A phenylalanine sat on a loop of the target, offering its ring to one part of a binder and its backbone to another. Beside that loop, helices presented a mix of hydrophobic, aromatic and charged side chains. The target was an archaeal protein annotated as a bifunctional (p)ppGpp synthetase/guanosine-3',5'-bis(diphosphate) 3'-pyrophosphohydrolase, possibly just one domain of it. Every structure and binding effect here was computed rather than measured.

The target sequence was: MKVELAQKYATKYHQGQFRKNGVTPYIVHPHAVVKYLEKFGIKDEVTLSIAWLHDIVEDTPLTYSDVKVIFGKEIAEGVNYLTRNVCAENYKNRLSVAPENIKLVKLCDTLHNITTLNQLSKRGIERKVGDCLNFYIPMAQEISPELAQEMNYWISNYCGF

The starting design, an 80-residue minibinder, was: LQTLDELTDKAIRAMYDVGDPSLAFDYFFELLQLLRKVEGMSPREVNREFARFFREYERAARAYYRRERRRGGPPPRLLQ

In silico complex, binder last:
């Protein structure tokens, strides 16, 4: 029920946004993150709602306060952990101390981005691969070795999906 | 077995006929999982086979969103 509401809000507010290939609607990304979470056994409504909404503050007019009023404090705080409102170093430091469910959302977010690296510039690919090898795969190994294995599977062989 | 072709057809109909990109994604996510289960396929081979099926979807999606823009939709914002 809360997950369905989160999906409806994400679908509404990401309307008109696309992945870097110009043809995949942006809503496919939070949907993919949810599907990867489910694949790895994460099915609680709070975590899946955060996954649906994880870019809504960063990429739409909705604010942290809006998310808090509509979905409650726990979901809003999770979305805030995932909002890149600070420099990359401080963002990673914040993720390092985030609750495990938030780390899992970010890792599945990263996994989907790994599978679509072909949509980025050469420099964008190098930056994402570097972050993945140095920060995200080590994090995944600590909390979900299966997820780390999936990230390693795609890191050199991304499919564009 | 026509499961892969069936999933591709369903994804194209979901996008083209229904205009539901989330449903289309579900079909292609399932297709990718099935390809991952094929014995003897390397990640590169999985990628090549998936891209073959996904290209049909991309063509349909471009046509669909070109029509939506003519109906006064805002210009696309491209995001990672």
């Amino acid at each position: 029920m809360k997950v369905e509401l989160a999906q409806k809000y994400a679908t509404k507010y990401h309307q008109g946004q696309f992945r870097k290939n110009g043809v995949t609607p942006y809503i496919v990304h939070p949907h993919a993150v949810v599907k990867y979470l489910e694949k790895f056994g994460i099915k609680d409504e709070v975590t899946l709602s955060i996954a649906w909404l994880h870019d809504i503050v960063e990429d739409t007019p909705l604010t942290y306060s809006d998310v808090k009023v509509i979905f409650g404090k726990e979901i809003a705080e999770g979305v805030n952990y995932l909002t890149r409102n600070v420099c990359a170093e401080n963002y990673k430091n914040r993720l390092s101390v985030a609750p495990e469910n938030i780390k899992l959302v970010k890792l599945c977010d990263t996994l989907h981005n790994i599978t679509t690296l072909n949509q980025l510039s050469k420099r964008g690919i190098e930056r994402k691969v570097g972050d993945c090898l140095n920060f995200y795969i080590p994090m995944a190994q600590e909390i979900s070795p299966e997820l780390a294995q999936e990230m390693n599977y795609w890191i050199s062989n991304y499919c564009g999906f | 077995l026509q499961t892969l072709d069936e999933l591709t057809d369903k994804a194209i109909r979901a996008m083209y006929d229904v205009g539901d990109p989330s449903l289309a994604f579900d079909y292609f996510f399932e297709l990718l999982q099935l390809l991952r289960k094929v014995e003897g396929m390397s990640p590169r081979e999985v990628n090549r086979e998936f891209a073959r099926f996904f290209r049909e979807y991309e063509r349909a999606a471009r046509a669909y969103y070109r029509r939506e823009r003519r109906r006064g939709g805002p210009p696309p914002r491209l995001l990672q």

The binder's second helix lay along the target's Val28, His31, Lys35 and Tyr36 and reached Trp154. Its third helix ran from the target's Tyr153 to Val23, and its tail paired with the loop carrying that phenylalanine, Phe18.

Ser22 to Tyr, in the binder's second helix, was a predicted regression from the starting design. The serine had only grazed the target's Ile27 and His31, and with tyrosine the binder could not be placed with confidence. The ring may have been too bulky for the space, but there were no reliable contacts to check.

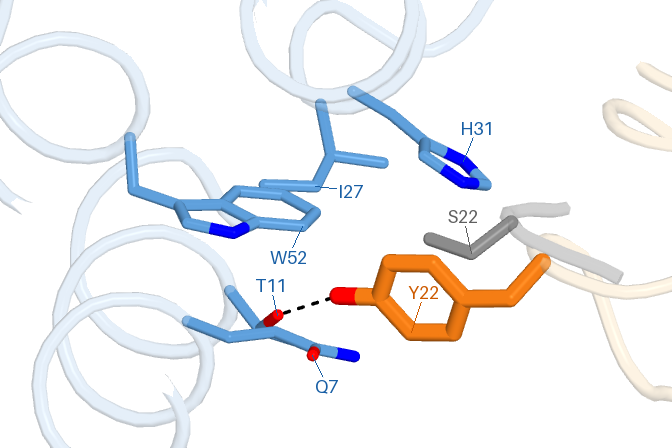
Ser22 to Tyr, with the old side chain in gray, the new one in orange, and the target's Ile27, His31 and neighbors in blue. The close-ups each come from a single predicted structure, whose polar contacts are dashed; the discussion ignores those that don't recur across predictions.

When Ser22 to Leu was introduced instead, predicted binding improved. Leucine rested against the target's Ile27, Val28 and His31, and the binder's Tyr65 picked up a contact with the target's Val23. A medium-sized hydrophobic side chain apparently filled room that serine had left empty. This mutant became the best design so far.

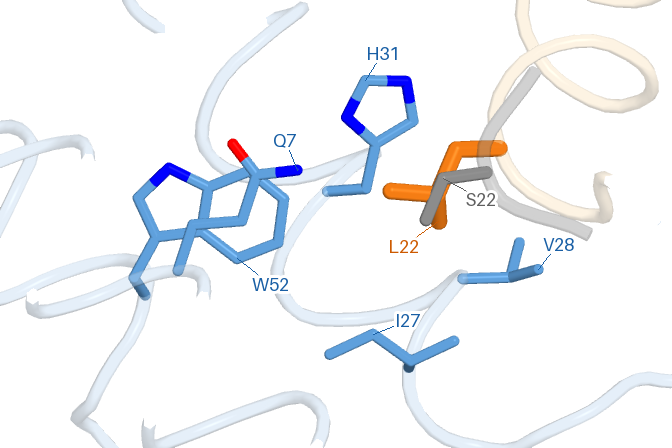
Ser22 to Leu, beside the target's Ile27, Val28 and His31.

In terms of predicted binding, Leu79 to Val in the tail left the binder on par with the best design so far. Valine kept leucine's contacts with the target's Gln17, Tyr26 and Asp59 and the backbone hydrogen bond to Phe18, but not the one to Lys20. The binder's Gln80 also let go of the target's Arg19 and Leu120. The tail's tip seemed to tolerate some loosening, but with nothing gained, leucine stayed.

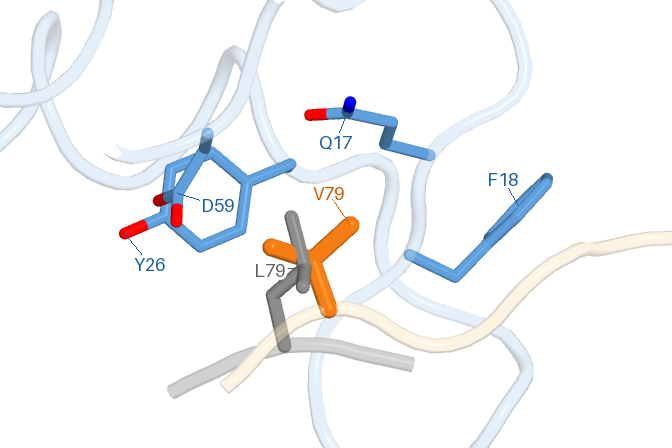
Leu79 to Val, with the target's Gln17, Phe18, Tyr26 and Asp59.

There was reason to expect that Leu22 to Asp would make binding far weaker. Leucine had nestled against the target's Ile27, Val28 and His31, whereas the mutant had no dependable placement. Burying a carboxylate beside hydrophobic side chains costs it its water, a likely explanation. Leucine was kept.

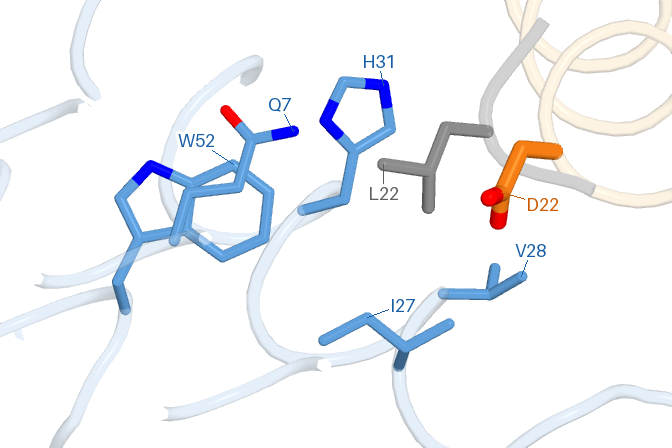
Leu22 to Asp, laid onto the earlier design's pose, near the target's Ile27, Val28 and His31.

Leu32 to Gln, farther along the second helix, was a computed improvement on the best design so far. Leucine had leaned on the target's Trp154. Glutamine preserved that contact and added a hydrogen bond to the target's Tyr36, although the binder's Gln80 lost its backbone bond to Arg19. The spot seemed to suit a side chain that could lie against one ring while offering an amide to the other's hydroxyl. Gln32 was carried forward.

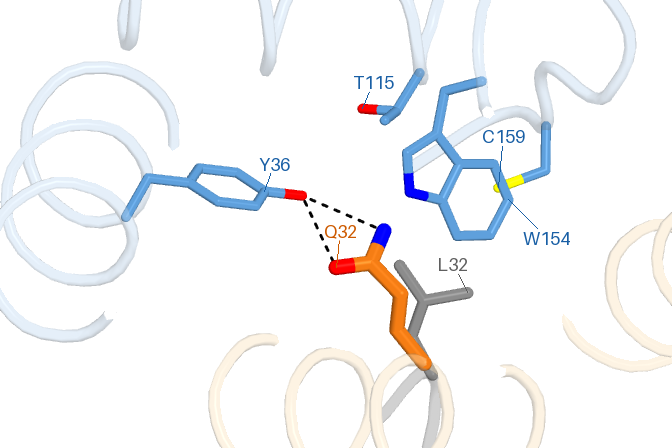
Leu32 to Gln, with the target's Tyr36 and Trp154.

With Met15 to Ile introduced into the first helix, predicted binding improved. Methionine had touched the target's Pro25 in the starting design, but by now it made no lasting contact, and neither did isoleucine. The only reported change was that the binder's Gln33 stopped lying against the target's Lys39, so the contacts did not explain the gain. Ile15 joined Leu22 and Gln32 in the best design so far.

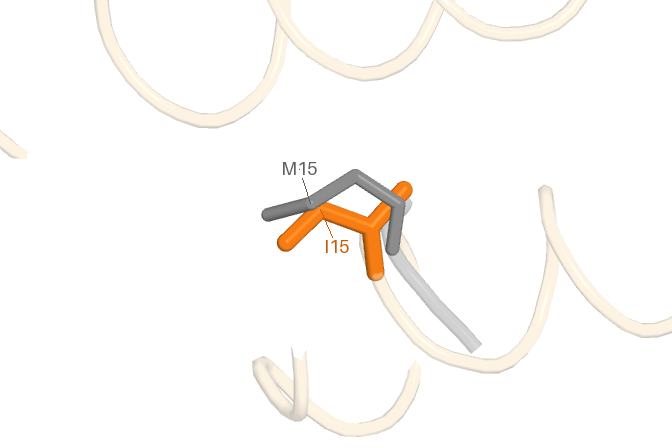
Met15 to Ile, with no target residue close enough to be drawn.

Ala51 to Arg, in the third helix, presumably made the binder inferior to the best design so far, going by the prediction. Neither residue engaged the target consistently. Elsewhere, the binder's Gln32, Gln33 and Phe50 gained contacts with the target's Tyr36, Lys39 and Trp154, respectively, while its Arg44 lost a backbone hydrogen bond to Asn157. That mixed exchange offered no clear cause, and alanine stayed.

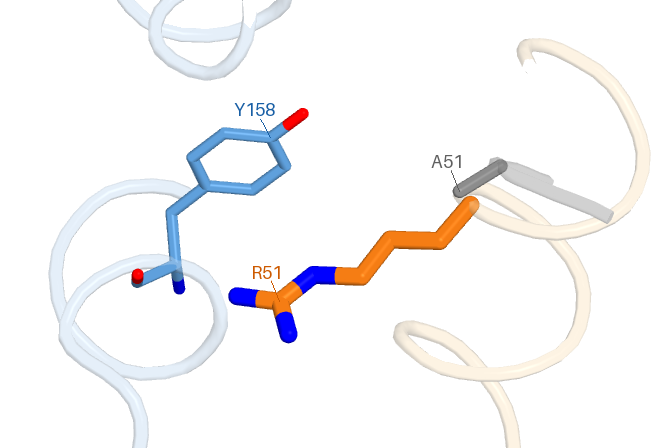
Ala51 to Arg, near the target's Tyr158.

Lys37 to Ala, in the second helix, was expected to make binding weaker. This position also had no regular partner on the target, before or after. The same distant contacts came and went as in the previous mutant, which suggested a general resettling of the model rather than anything specific to lysine. The replacement was dropped.

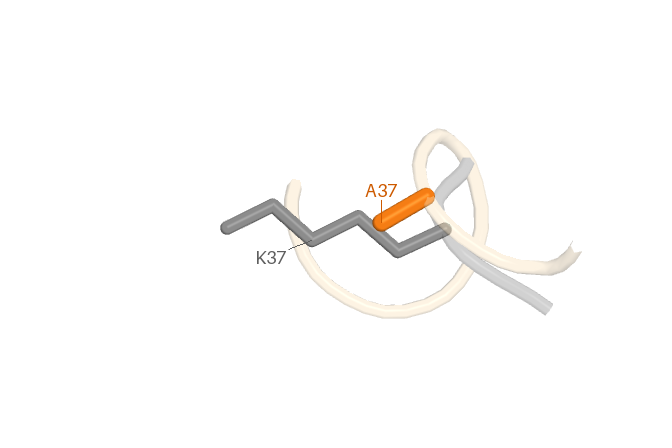
Lys37 to Ala, with no target residue near enough to be shown.

Pro43 to Gln was a predicted step back from the best design so far. Proline, at the start of the third helix, had sat against the target's Tyr153. Glutamine touched and hydrogen-bonded to both Tyr153 and Asn157, but the binder's Val46 lost the target's Tyr153 and Trp154, and Arg44 lost its bond. The binder's Arg36 also came close to the like-charged Lys39 of the target. The new hydrogen bonds apparently did not repay the disturbance, so proline remained.

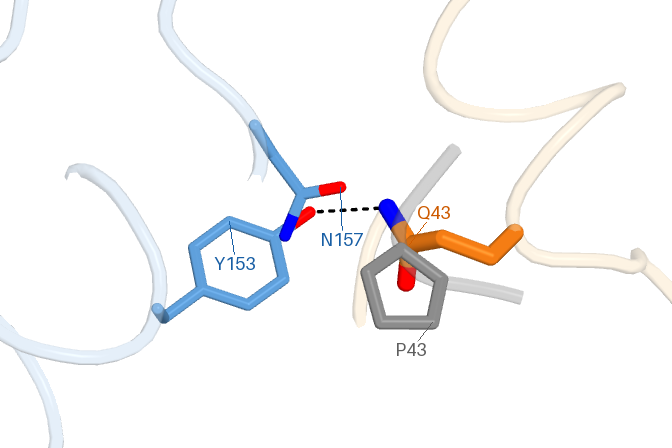
Pro43 to Gln, with the old binder laid onto the new pose, beside the target's Tyr153 and Asn157.

When Arg77 to Leu was introduced into the tail, modelled binding weakened. Leucine kept the backbone hydrogen bonds to the target's Gly16 and Phe18 and the contact with Gln17. Far away, the binder's Pro43 and Val46 both lost the target's Tyr153. Arginine's charge may have suited a spot near the target's Asp59, but the unchanged local contacts could not confirm it. Arginine was retained.

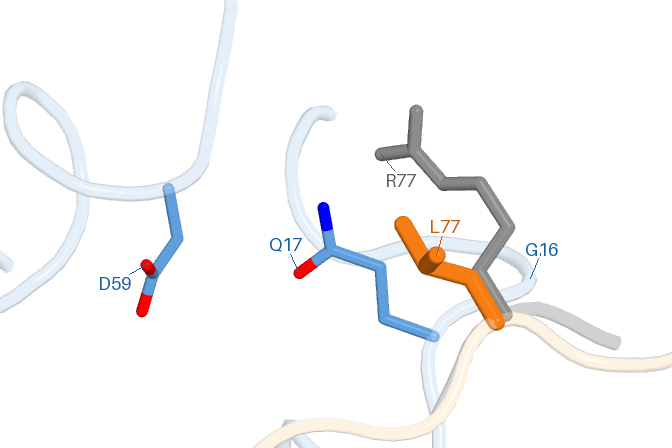
Arg77 to Leu, with the target's Gly16, Gln17 and Asp59.

For binding the target, Met41 to Ile was predicted to be inferior to the best design so far. Methionine, in the loop between the second and third helices, had brushed the target's Tyr153. Isoleucine did not, and the binder's Pro43 and Val46 lost that ring too. A branched side chain may have fitted the turn poorly, though the same losses had followed the distant replacement at Arg77. Methionine stayed.

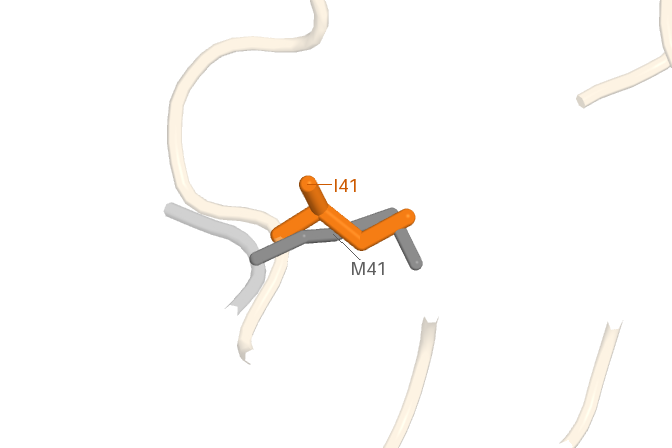
Met41 to Ile, with no target residue within drawing range.

The prediction gave reason to expect far weaker binding from Asn47 to Leu, in the third helix. Asparagine had touched the target's Asn157, and leucine reached Trp154 and Tyr158 as well. Meanwhile the binder's Arg44 lost its bond to Asn157, and Val46 lost Tyr153. Perhaps leucine crowded an edge better suited to a small polar group, but the contacts did not account for the size of the drop. It was not adopted.

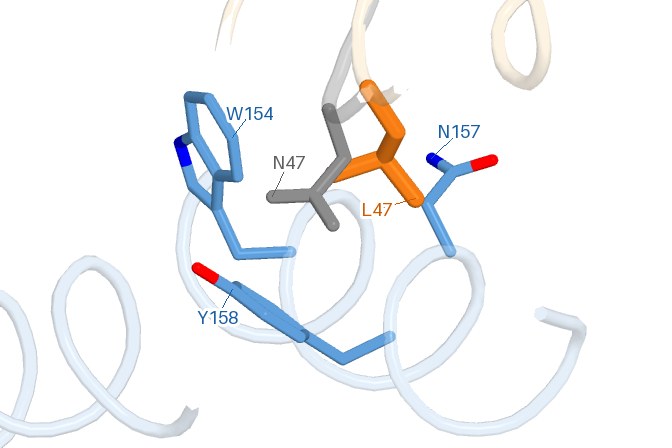
Asn47 to Leu, against the target's Trp154, Asn157 and Tyr158.

Leu78 to Tyr, in the tail, was a computed regression from the best design so far. Leucine had lain against the target's Phe18, whereas tyrosine went to Pro25 and Ile27, and the binder settled in a different position. Its Tyr65 also lost the target's Val23. The larger ring seemed to find a new home at the expense of the existing fit, and leucine was kept.

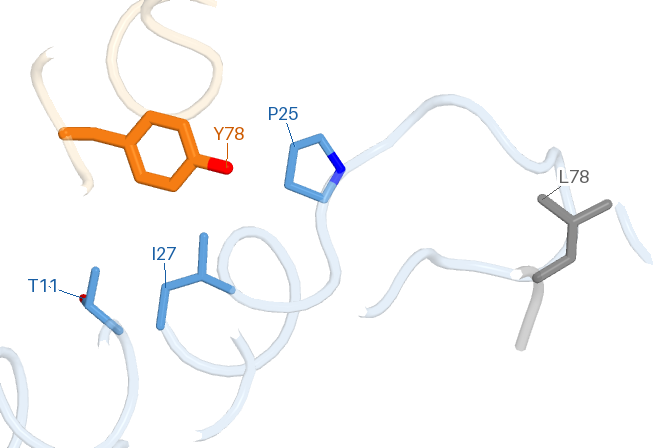
Leu78 to Tyr, with the old binder laid onto the new pose, near the target's Pro25 and Ile27.

When Leu22 to Asp was introduced again, now alongside Gln32 and Ile15, predicted binding was greatly weakened. Leucine's contacts with the target's Ile27, Val28 and His31 once more gave way to an uncertain placement. The gains made elsewhere evidently could not offset a charge at this hydrophobic patch, and Leu22 stood.

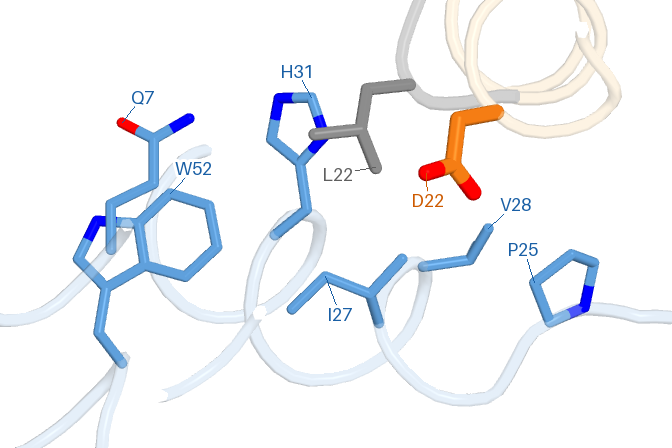
Leu22 to Asp, with the target's Pro25, Ile27, Val28 and His31.

In predicted binding, Leu78 to Pro made the binder far inferior to the best design so far. Proline touched the target's Gly22 instead of Phe18, and the binder's neighboring Arg77 lost its backbone hydrogen bond to Gly16. Proline restricts the backbone and may have bent the tail away from its pairing. Both replacements at position 78 had given up Phe18, which argued for that contact. Leucine remained.

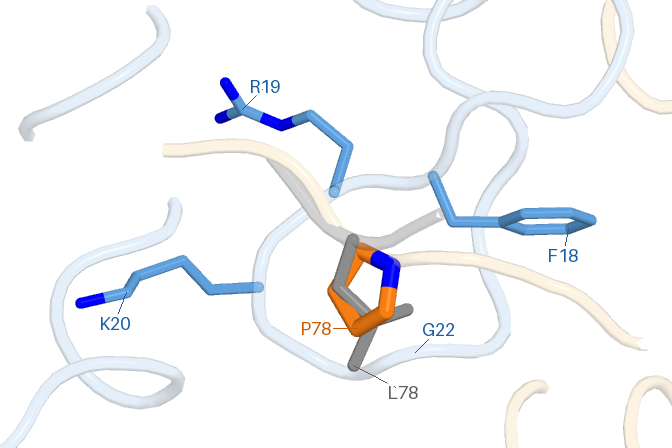
Leu78 to Pro, beside the target's Phe18, Arg19, Lys20 and Gly22.

Asp17 to Glu, in the binder's first helix, was expected to make binding weaker. Neither acid held a contact with the target. The binder's Arg44 and Val46 lost Asn157 and Tyr153, as in several unrelated mutants, so the cause was unclear. Aspartate stayed.

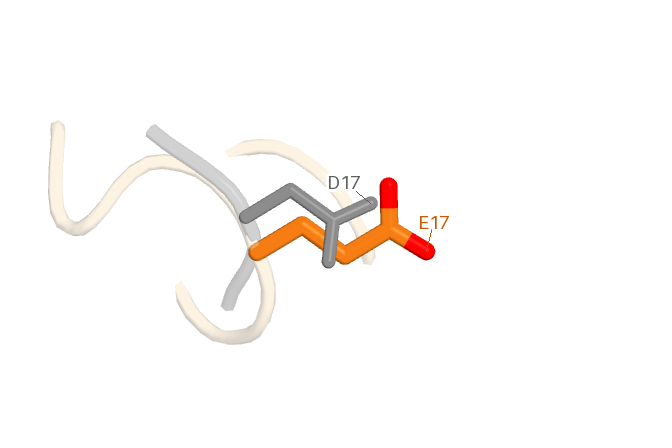
Asp17 to Glu, with no target residue close enough to appear.

Tyr65 to Met, in the third helix, was a large predicted regression from the best design so far. Tyrosine had spanned the target's Phe18, Val23 and Pro25. Methionine kept the first two but lost Pro25, and contacts gained by the binder's Gln32, Gln33 and Phe50 did not compensate. A broad, rigid ring probably covered this patch better than a flexible chain could. Tyrosine was retained.

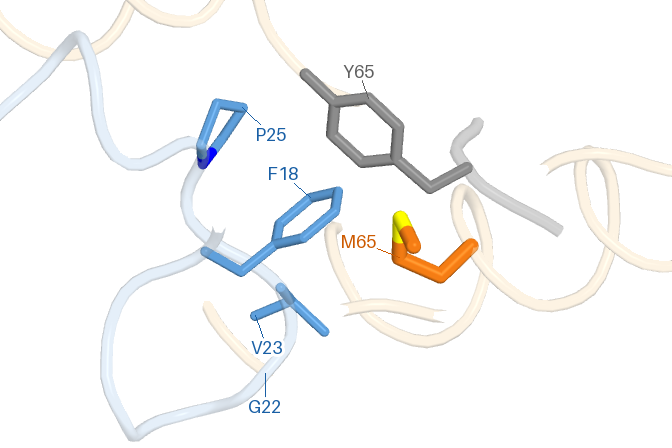
Tyr65 to Met, with the target's Phe18, Val23 and Pro25.

The best design overall therefore carried Ser22 to Leu, Leu32 to Gln and Met15 to Ile. It was predicted to bind far better than the starting design, with a confidently modelled interface.

Its sequence was: LQTLDELTDKAIRAIYDVGDPLLAFDYFFELQQLLRKVEGMSPREVNREFARFFREYERAARAYYRRERRRGGPPPRLLQ

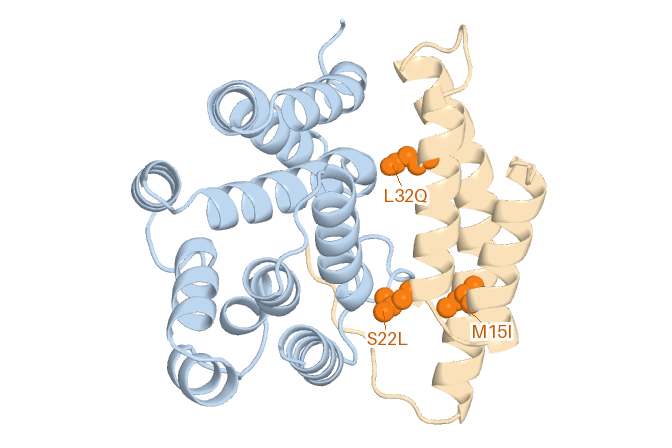
The whole final complex, with the target in pale blue, the binder in pale orange, and the side chains that differ from the start as orange spheres.

What, then, did this target want? The predictions favored a medium-sized hydrophobic residue at binder position 22, against the target's Ile27, Val28 and His31, and a glutamine at 32, reaching both Tyr36 and Trp154. Around the target's Phe18, they favored an aromatic ring at binder position 65, leucine at 78, and a tail free to pair its backbone with the loop, with arginine at 77 and either leucine or valine at 79. They also preferred isoleucine at 15, for reasons the contacts left open.

The binder's Phe25 and Phe29, and its salt bridges from Asp26 to the target's Lys35 and from Arg36 to Glu150, supported the modelled interface but were never varied. The predictions argued against a negative charge or a bulky ring at 22, and against proline or tyrosine at 78. Near the target's Tyr153 and Asn157, they favored keeping the binder's Pro43 and Asn47, since replacements that made more contacts there gave weaker predicted binding.